Tuning an antibody against a (2Fe-2S) ferredoxin

The target is a (2Fe-2S) ferredoxin, a small iron-sulfur protein, from Pseudomonadota. The antibody Fv meets it at a cysteine-rich loop and the neighbouring helices.

Target sequence: MVVETTINPDGTDTMPHITFIDFEGTQRTVDANVGDTLMEAATSNDIPGIDADCGGACACATCHVYIDSNWQDEVGAAEDLETEMLEVAEEVKSNSRLSCQVVVTDSMDGLVVTTPESQY

Starting antibody: VH: DVQLVESGGGLVQPGGSRKLSCAASGFTFSTYYMHWVRQAPEMGLEWVAYISTSGSSKYYGDTVKGRFTISRDNPKNTLFLQMTSLRSEDTAMYYCARYDNRLGSGKLALDYWGQGTSVTVSS VL: NIMLTQSPSSLAVSAGERVTMSCKSTQSYRRGKLLRFLLAWYQQKPGQSPKLLIYWASRLDSGVPDRFTGSGSGTDFTLTINSVQPEDLAVYYCHQHFRPQTFGGGTKLEIK

Structure prediction before any mutation:
């Protein structure tokens, strides 16, 4: 009999799988920690296309990603201050977010995001 | 009330090691980036390191890279700074400080600071 | 690396006077536009820990008197105290959050 040592109280693994698609269409899936940001999931797994010049402090606009259309309701839209910062990012679209502002939740297993061609 | 209380300072010989702690209360510790900032006697502020919410990302100032390690224990609401290969120029008051990187509610600034713990590196 | 230069290094004024102090950055061409979002001002009174005054270059932290004003953009930022009070005796630091993070050298304000 195998005994598990620890289980999340809600019975789920706390490691959502998140897929990053680069500008050329290459897909990379990582295991993310609930409570981390998308940027932290990306940089700790060497995902290209996110420069994160401010290291997650958020105000550098080099963590820009596009949220897949199927995930926009779950992730939500940029708030007022994030929208101001996005104004200096490249190729901003209606599904743009700063990945340092998206906190990974249990419900984000299967989340798909796309990185822009350039962060600057 | 937000409180940050540093401890673990004191006198240490050059080349020695010391681990500082910062006990946090009055806020949800695990949702904040945490920083260490130091101030040598009669000098200005020098940023030392910061750590992301889960500890997945850590960054260091050039003067401490390779010698200091920042870490956190979120269940215990505690921030740490492990210092090794200490030098006389590491003599300073060490502060922990809270950083909220969330837009809307956050300030992108060090909005609460502890009282500091003093480290003196001397033979 | 972004360096922050504060001036003057110290000044002394009478209560009620207006004070302006400067924080100027060196910065890489790439991200100079964003510095105002990462620029904060801190007050350190004698014997105390630093305290946040202003974030986003111009927004006052909660409880900060409205005699304090932050302004500027690009590479040049200022902190103004419209009518200095005796309790404003402190060293004032600017700080930026690009990597590596840096503080300015401070401006010491004394009240005559």
């Amino acid at each position: 009999m195998v005994v598990e040592t620890t289980i999340n109280p809600d019975g789920t693994d706390t490691m959502p799988h998140i897929t990053f698609i680069d500008f050329e269409g290459t897909q990379r899936t990582v295991d993310a920690n609930v409570g981390d940001t998308l940027m932290e999931a990306a940089t700790s797994n060497d995902i290209p296309g996110i420069d994160a010049d401010c290291g997650g402090a958020c105000a550098c606009a080099t963590c820009h990603v596009y949220i897949d259309s199927n995930w926009q309701d779950e992730v939500g839209a940029a708030e007022d201050l994030e929208t101001e910062m996005l104004e200096v990012a490249e190729e901003v679209k209606s599904n743009s977010r700063l990945s340092c502002q998206v906190v990974v939740t249990d419900s984000m297993d299967g989340l798909v995001v796309t990185t822009p061609e350039s962060q600057y | 009330d937000v409180q940050l209380v540093e401890s673990g300072g004191g006198l240490v010989q050059p080349g020695g090691s010391r681990k500082l702690s910062c006990a946090a209360s009055g806020f949800t510790f695990s949702t904040y980036y945490m920083h260490w900032v130091r101030q040598a006697p009669e000098m200005g502020l020098e940023w030392v390191a910061y750590i992301s919410t889960s500890g997945s990302s850590k960054y260091y100032g050039d003067t401490v890279k390779g010698r200091f390690t920042i870490s956190r224990d979120n269940p215990k609401n505690t921030l740490f700074l492990q210092m090794t290969s200490l030098r006389s120029e590491d003599t300073a008051m060490y502060y922990c400080a809270r950083y909220d990187n969330r837009l809307g509610s956050g300030k992108l600034a060090l909005d609460y600071w502890g009282q500091g713990t003093s480290v003196t590196v001397s033979s | 690396n972004i360096m922050l230069t504060q001036s003057p290094s110290s000044l002394a004024v009478s209560a009620g006077e207006r004070v302006t102090m400067s924080c100027k950055s060196t910065q890489s061409y790439r991200r100079g536009k964003l510095l105002r979002f990462l620029l904060a001002w801190y007050q350190q009174k004698p014997g105390q820990s630093p305290k946040l005054l202003i974030y986003w270059a111009s927004r006052l932290d909660s409880g900060v008197p409205d005699r304090f004003t932050g302004s500027g953009s690009g590479t040049d930022f200022t902190l103004t105290i419209n009518s200095v009070q005796p309790e404003d005796l402190a060293v004032y630091y600017c700080h930026q959050h690009f990597r590596p993070q840096t503080f300015g050298g401070g401006t010491k304000l004394e009240i005559k």

That loop, D53 to T62, offers mostly backbone and small side chains. One helix contributes M39, E40, T43 and S44, and another L81, E84, M85 and V88. Antibody residues are always marked heavy or light, and the rest are the target's. Numbering is sequential along each chain.

All structures and binding outcomes here are computed predictions, not assay results. Each mutant is built on the best design so far, called the template, and only a winner's substitutions carry forward.

The first mutant combines heavy Y33->N and light F37->M. The tyrosine hydrogen-bonds to the G56 backbone, and the phenylalanine rests on M85. Is predicted binding preserved, improved or reduced?

Result: Greatly reduced. The mutant cannot be placed reliably on the target. Losing aromatic surface may be the cause, but neither substitution can be singled out.

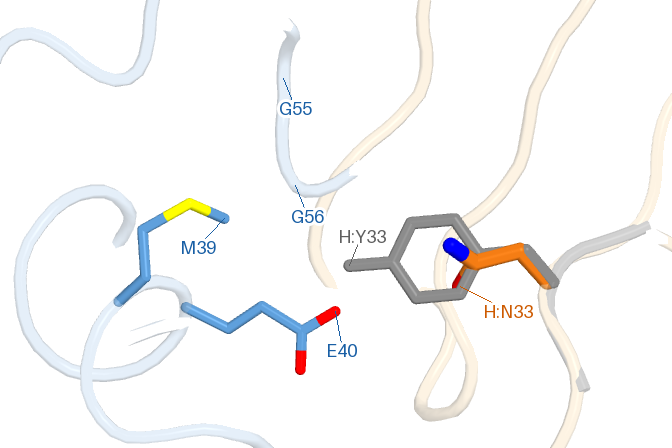
Heavy Y33->N overlaid on the template's pose near M39, E40, G55 and G56, with the old side chain gray, the new one orange and target residues blue. The close-ups each come from a single predicted structure, whose polar contacts are dashed; the text counts only contacts that most of the models share.

Next come heavy Y50->R and heavy Y99->S. The former tyrosine hydrogen-bonds to the backbone of C54 and G55, the latter to that of A57. Is this mutant predicted to bind worse than the template?

Result: Yes, it is worse. The arginine still bonds to G55, but the serine makes no lasting contact, and heavy Y33 loses its bond to G56. The hold on the loop probably loosens.

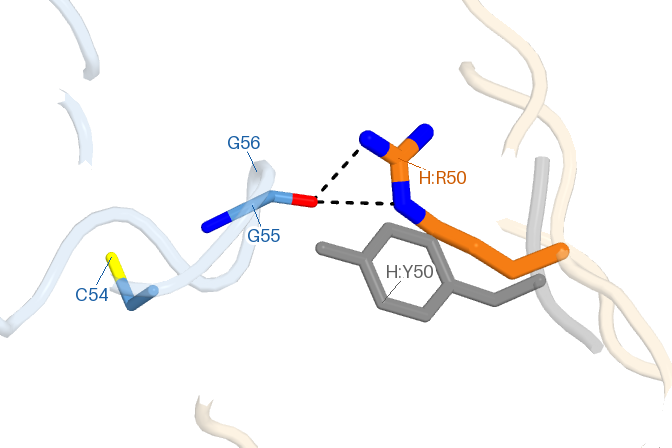
Heavy Y50->R beside C54, G55 and G56.

Heavy S52->V replaces a serine that hydrogen-bonds to E40. Is this mutant predicted to be the better binder?

Result: No, predicted comparable. Valine leans against E40, while heavy Y50 and heavy Y99 lose their bonds to C54 and A57. New packing and a backbone bond between light R99 and D53 may offset the losses.

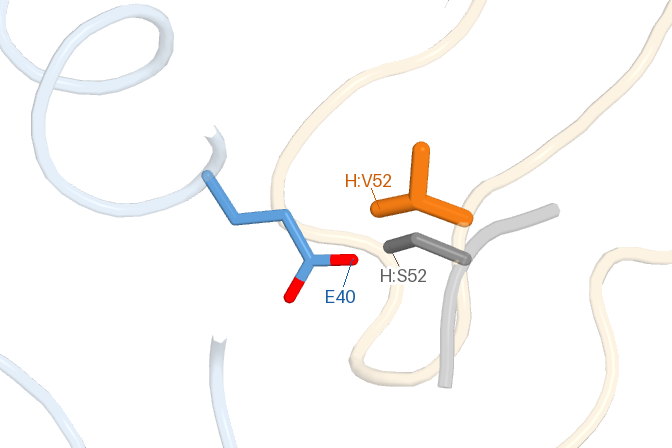
Heavy S52->V next to E40.

Heavy Y33->E puts an acid in place of the ring lying against G56. Is modelled binding worse or better?

Result: Worse. Glutamate only grazes G55 and G56, and hydrogen bonds to C54, G56 and A57 disappear. The ring likely helps seat the loop, and a negative charge may be unwelcome near E40.

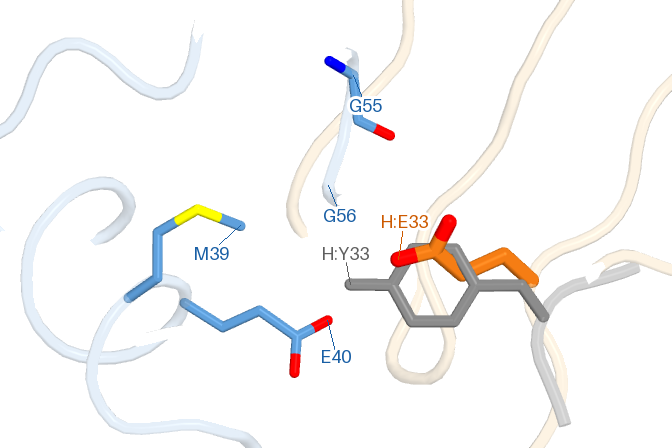
Heavy Y33->E with M39, E40, G55 and G56.

A broader mutant carries heavy Y33->F, heavy S54->R, heavy L103->M and light H97->R. The old residues contact, respectively, G56, D36, a pocket including L81 and M85, and A57. Is predicted binding preserved, improved or reduced?

Result: Reduced. The modelled complex is too uncertain to show which substitution does the harm.

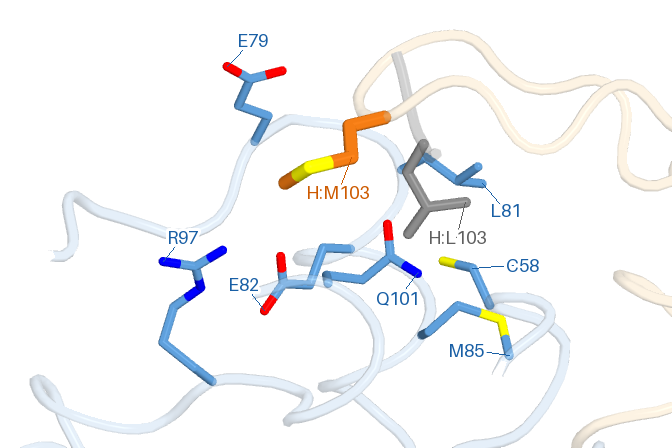
Heavy L103->M among C58, E79, L81, E82, M85, R97 and Q101 of the target.

Light R31->Q removes an arginine that forms a salt bridge with D53 and touches Y120, while light H97->N replaces a histidine against A57. Is this mutant expected to bind worse than the template?

Result: No, it is about equivalent, and the template stays. The glutamine has no stable partner and the asparagine just brushes A59, suggesting that the salt bridge is dispensable.

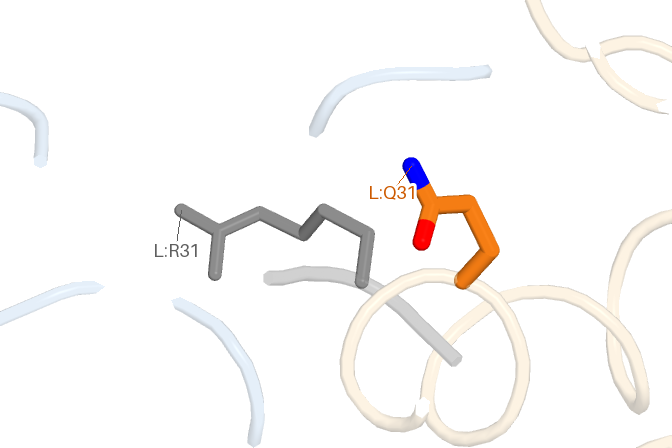
Light R31->Q, with the template overlaid on the new pose and no target residue near enough to draw.

Heavy S56->K and heavy L108->F enlarge residues in marginal contact, the serine with E40 and the leucine with A57, C58 and M85. Is this mutant predicted to be the better binder?

Result: No, predicted worse. Crowding is possible, but there is no dependable structure to explain the loss.

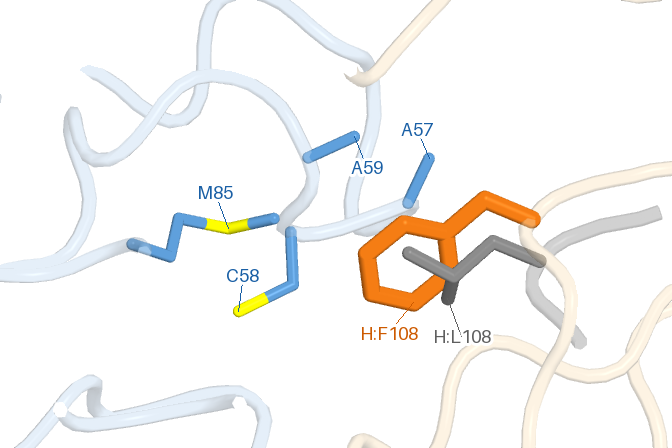
Heavy L108->F near A57, C58, A59 and M85.

Heavy S57->L changes a serine that scarcely reaches E40 and T43. Is computed binding worse or better?

Result: Better, and this becomes the template. Leucine settles against M39, E40, T43 and S44. Its longer, nonpolar side chain probably covers helix surface that serine leaves open, since even polar residues offer carbon atoms for packing.

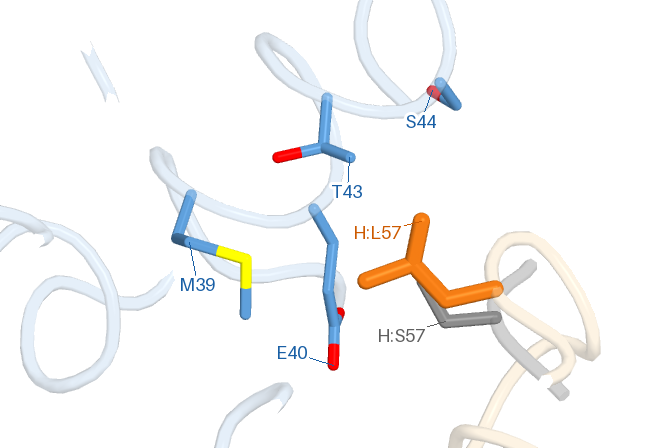
Heavy S57->L with M39, E40, T43 and S44.

The next mutant has heavy S56->L, heavy L57->Y, light R36->Y and light L38->I. In that order, the old residues bond to D36, cover the E40 helix, skim E84 and rest on A59. Is predicted binding preserved, improved or reduced?

Result: Sharply reduced. No trustworthy arrangement emerges. Leucine cannot supply serine's side-chain hydrogen bond, and tyrosine may be too bulky for the helix, but both explanations are guesses.

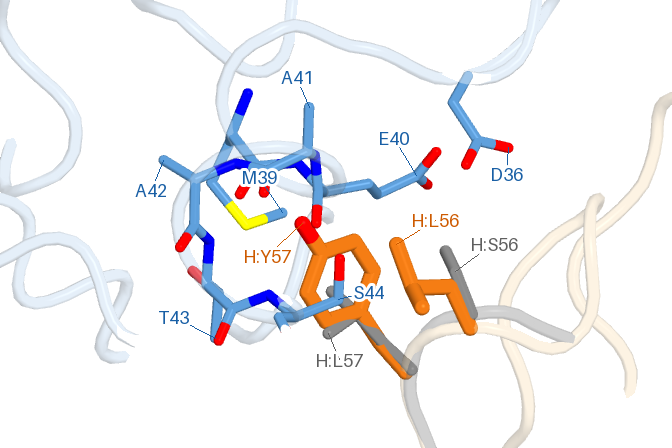
Heavy L57->Y and heavy S56->L overlaid on the template's pose, with D36 and M39 through S44.

Heavy S52->T is paired with light H97->N. In this template the serine only brushes E40, and the histidine is similarly loose against C54 and A57. Is the mutant predicted to bind worse?

Result: No, it is better, and both substitutions are kept. Threonine presses on E40, while asparagine stays at the fringe of the loop. The added methyl group is a plausible contributor, though its effect is not isolated.

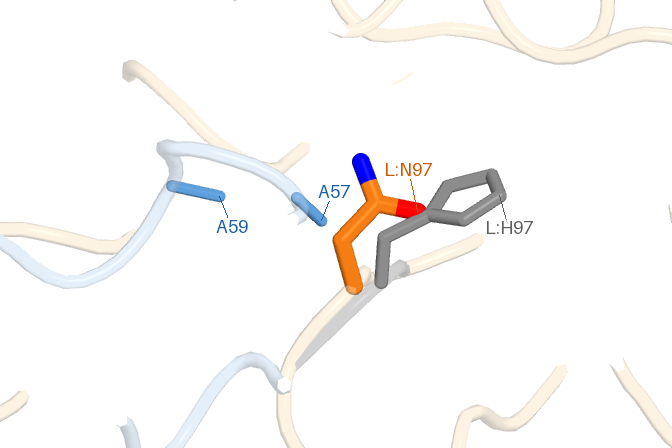
Light H97->N beside A57 and A59.

Heavy R102->L replaces an arginine in faint contact with Q101 and V103. Is this mutant predicted to be the better binder?

Result: No, predicted worse. Leucine meets L81 and Q101, but heavy N101 loses its backbone bond to Q101, heavy L103 leaves C58, and heavy Y59 leaves G55. In this setting, the new packing seems to cost more than it gains.

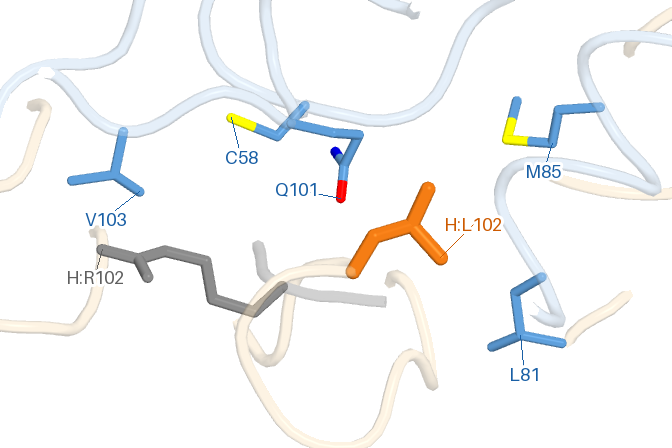
Heavy R102->L with C58, L81, M85, Q101 and V103.

Now heavy S56->Y joins light R30->W, light L34->M and light N97->I. The serine bonds to D36, the arginine lies on Y120, the leucine touches C60 and V88, and the asparagine skirts the loop. Is modelled binding worse or better?

Result: Much worse. Tyrosine turns to S44, tryptophan stays on Y120, methionine moves to M85 and isoleucine meets A59. Heavy Y33 loses its hold on E40, and heavy Y50 its bond to G55, so the substitutions may jointly unseat the central contacts.

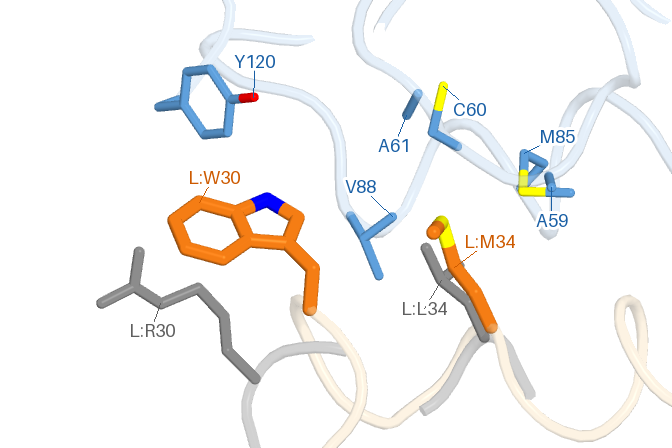
Light R30->W and light L34->M, with the template overlaid on the new pose, near A59, C60, A61, M85, V88 and Y120.

Another mutant combines heavy Y33->W, heavy T52->R, heavy Y99->R and light F98->T. Between them, the old residues contact E40, G56, A57 and C60. Is predicted binding preserved, improved or reduced?

Result: Greatly reduced. The antibody's placement is unclear. Large replacements may fit poorly so close to the loop's backbone, but no single one can be blamed.

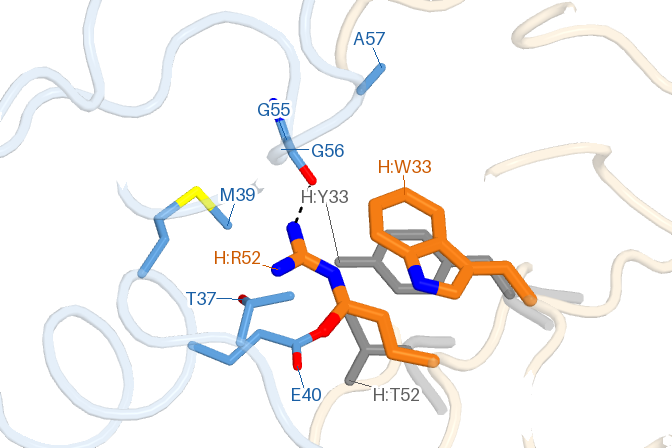
Heavy Y33->W and heavy T52->R near T37, M39, E40, G55, G56 and A57.

Heavy K58->I comes with light R31->Q. The lysine has no regular target contact, whereas the arginine engages D53 and Y120. Is this mutant expected to bind worse than the template?

Result: No, it is better, and both carry forward. Neither new residue holds the target, but light Y29 now touches C60 and hydrogen-bonds to Y120. The benefit may be indirect, through a rearranged light-chain loop.

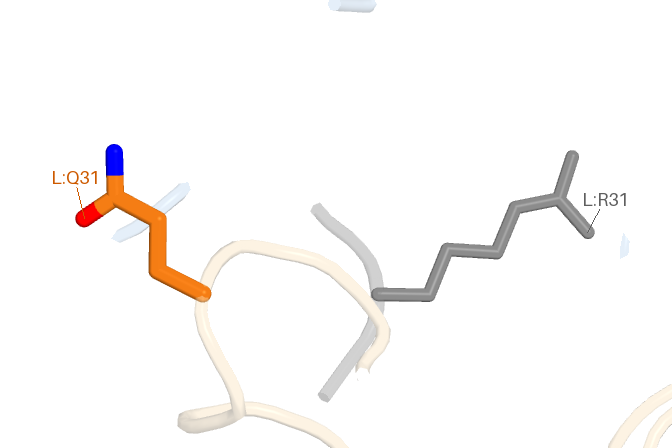
Light R31->Q, with the template superimposed on the new pose and no target residue within drawing range.

Heavy N101->H, heavy R102->L and heavy G104->S arrive with light R99->L. The asparagine contacts G56, A57 and Q101, the heavy arginine grazes Q101, the glycine has no steady partner, and the light arginine holds D53 and C54. Is this mutant predicted to be the better binder?

Result: Yes, predicted better, and it becomes the template. Heavy H101 keeps the backbone bond to Q101, heavy L102 lies against Q101 and V103, heavy S104 brushes Q101, and light L99 rests on C54. Heavy R102->L loses on its own, so its new neighbours may help it fit, or simply outweigh its cost.

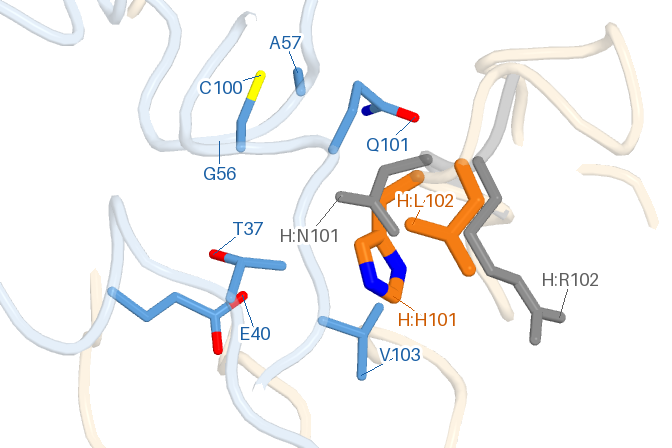
Heavy N101->H and heavy R102->L with T37, E40, G56, A57, C100, Q101 and V103.

Heavy Y33->N is paired with light F98->M. The tyrosine now bonds to E40 and covers G56, and the phenylalanine sits on C60. Is computed binding worse or better?

Result: Worse. Methionine spreads across D53, C54 and C60, but asparagine hardly reaches E40 or G56, and heavy S56 loses its bond to D36. The missing tyrosine is the likelier cause.

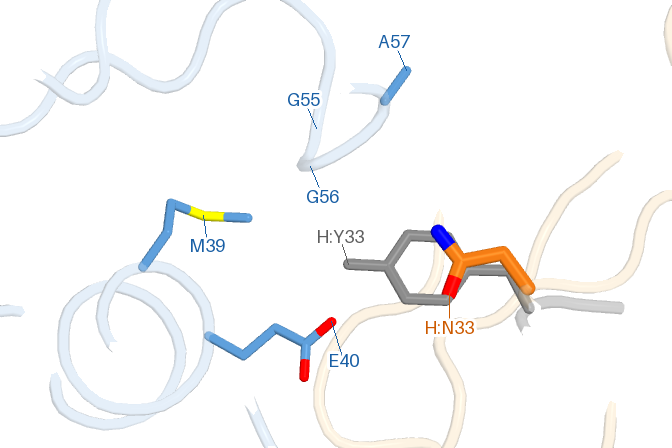
Heavy Y33->N near M39, E40, G55, G56 and A57.

The best design carries heavy S52->T, S57->L, K58->I, N101->H, R102->L and G104->S, plus light R31->Q, H97->N and R99->L. It is predicted to bind far better than the start, with a confidently modelled interface.

Final antibody: VH: DVQLVESGGGLVQPGGSRKLSCAASGFTFSTYYMHWVRQAPEMGLEWVAYITTSGSLIYYGDTVKGRFTISRDNPKNTLFLQMTSLRSEDTAMYYCARYDHLLSSGKLALDYWGQGTSVTVSS VL: NIMLTQSPSSLAVSAGERVTMSCKSTQSYRQGKLLRFLLAWYQQKPGQSPKLLIYWASRLDSGVPDRFTGSGSGTDFTLTINSVQPEDLAVYYCHQNFLPQTFGGGTKLEIK

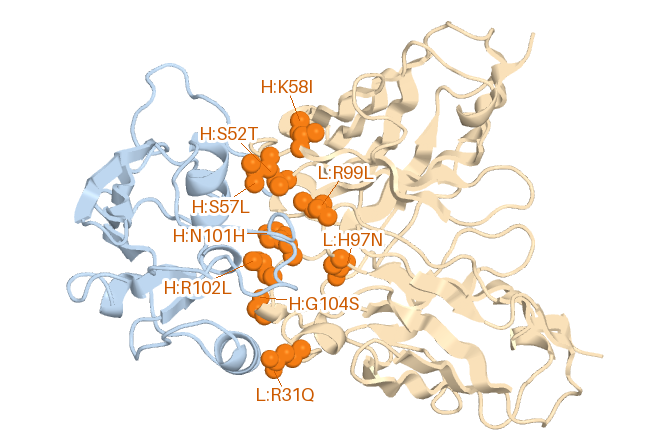
The final complex, with the target pale blue, the antibody pale orange and substituted side chains as orange spheres.

The predictions favor tyrosines around the cysteine-rich loop. Heavy Y33, Y50 and Y99 offer flat rings and hydroxyls that reach its backbone or nearby E40. Every mutant replacing one fares worse, though only heavy Y33 is changed alone.

Around that core, they favor moderately sized nonpolar side chains: heavy L57 on the E40 helix, the clearest individual gain, and heavy L103 between C58, L81 and M85. Light L34, F37 and F98 cover V88, M85 and C60. Small hydroxyl-bearing residues appear to suit heavy positions 52, 54 and 56, facing E40 and D36, while the salt bridge to D53 seems optional.

The predictions argue against trading the central tyrosines for short or charged residues, and against new packing that sacrifices the backbone bond to Q101. Enlarging heavy S56 also looks risky, although that evidence comes only from combined substitutions.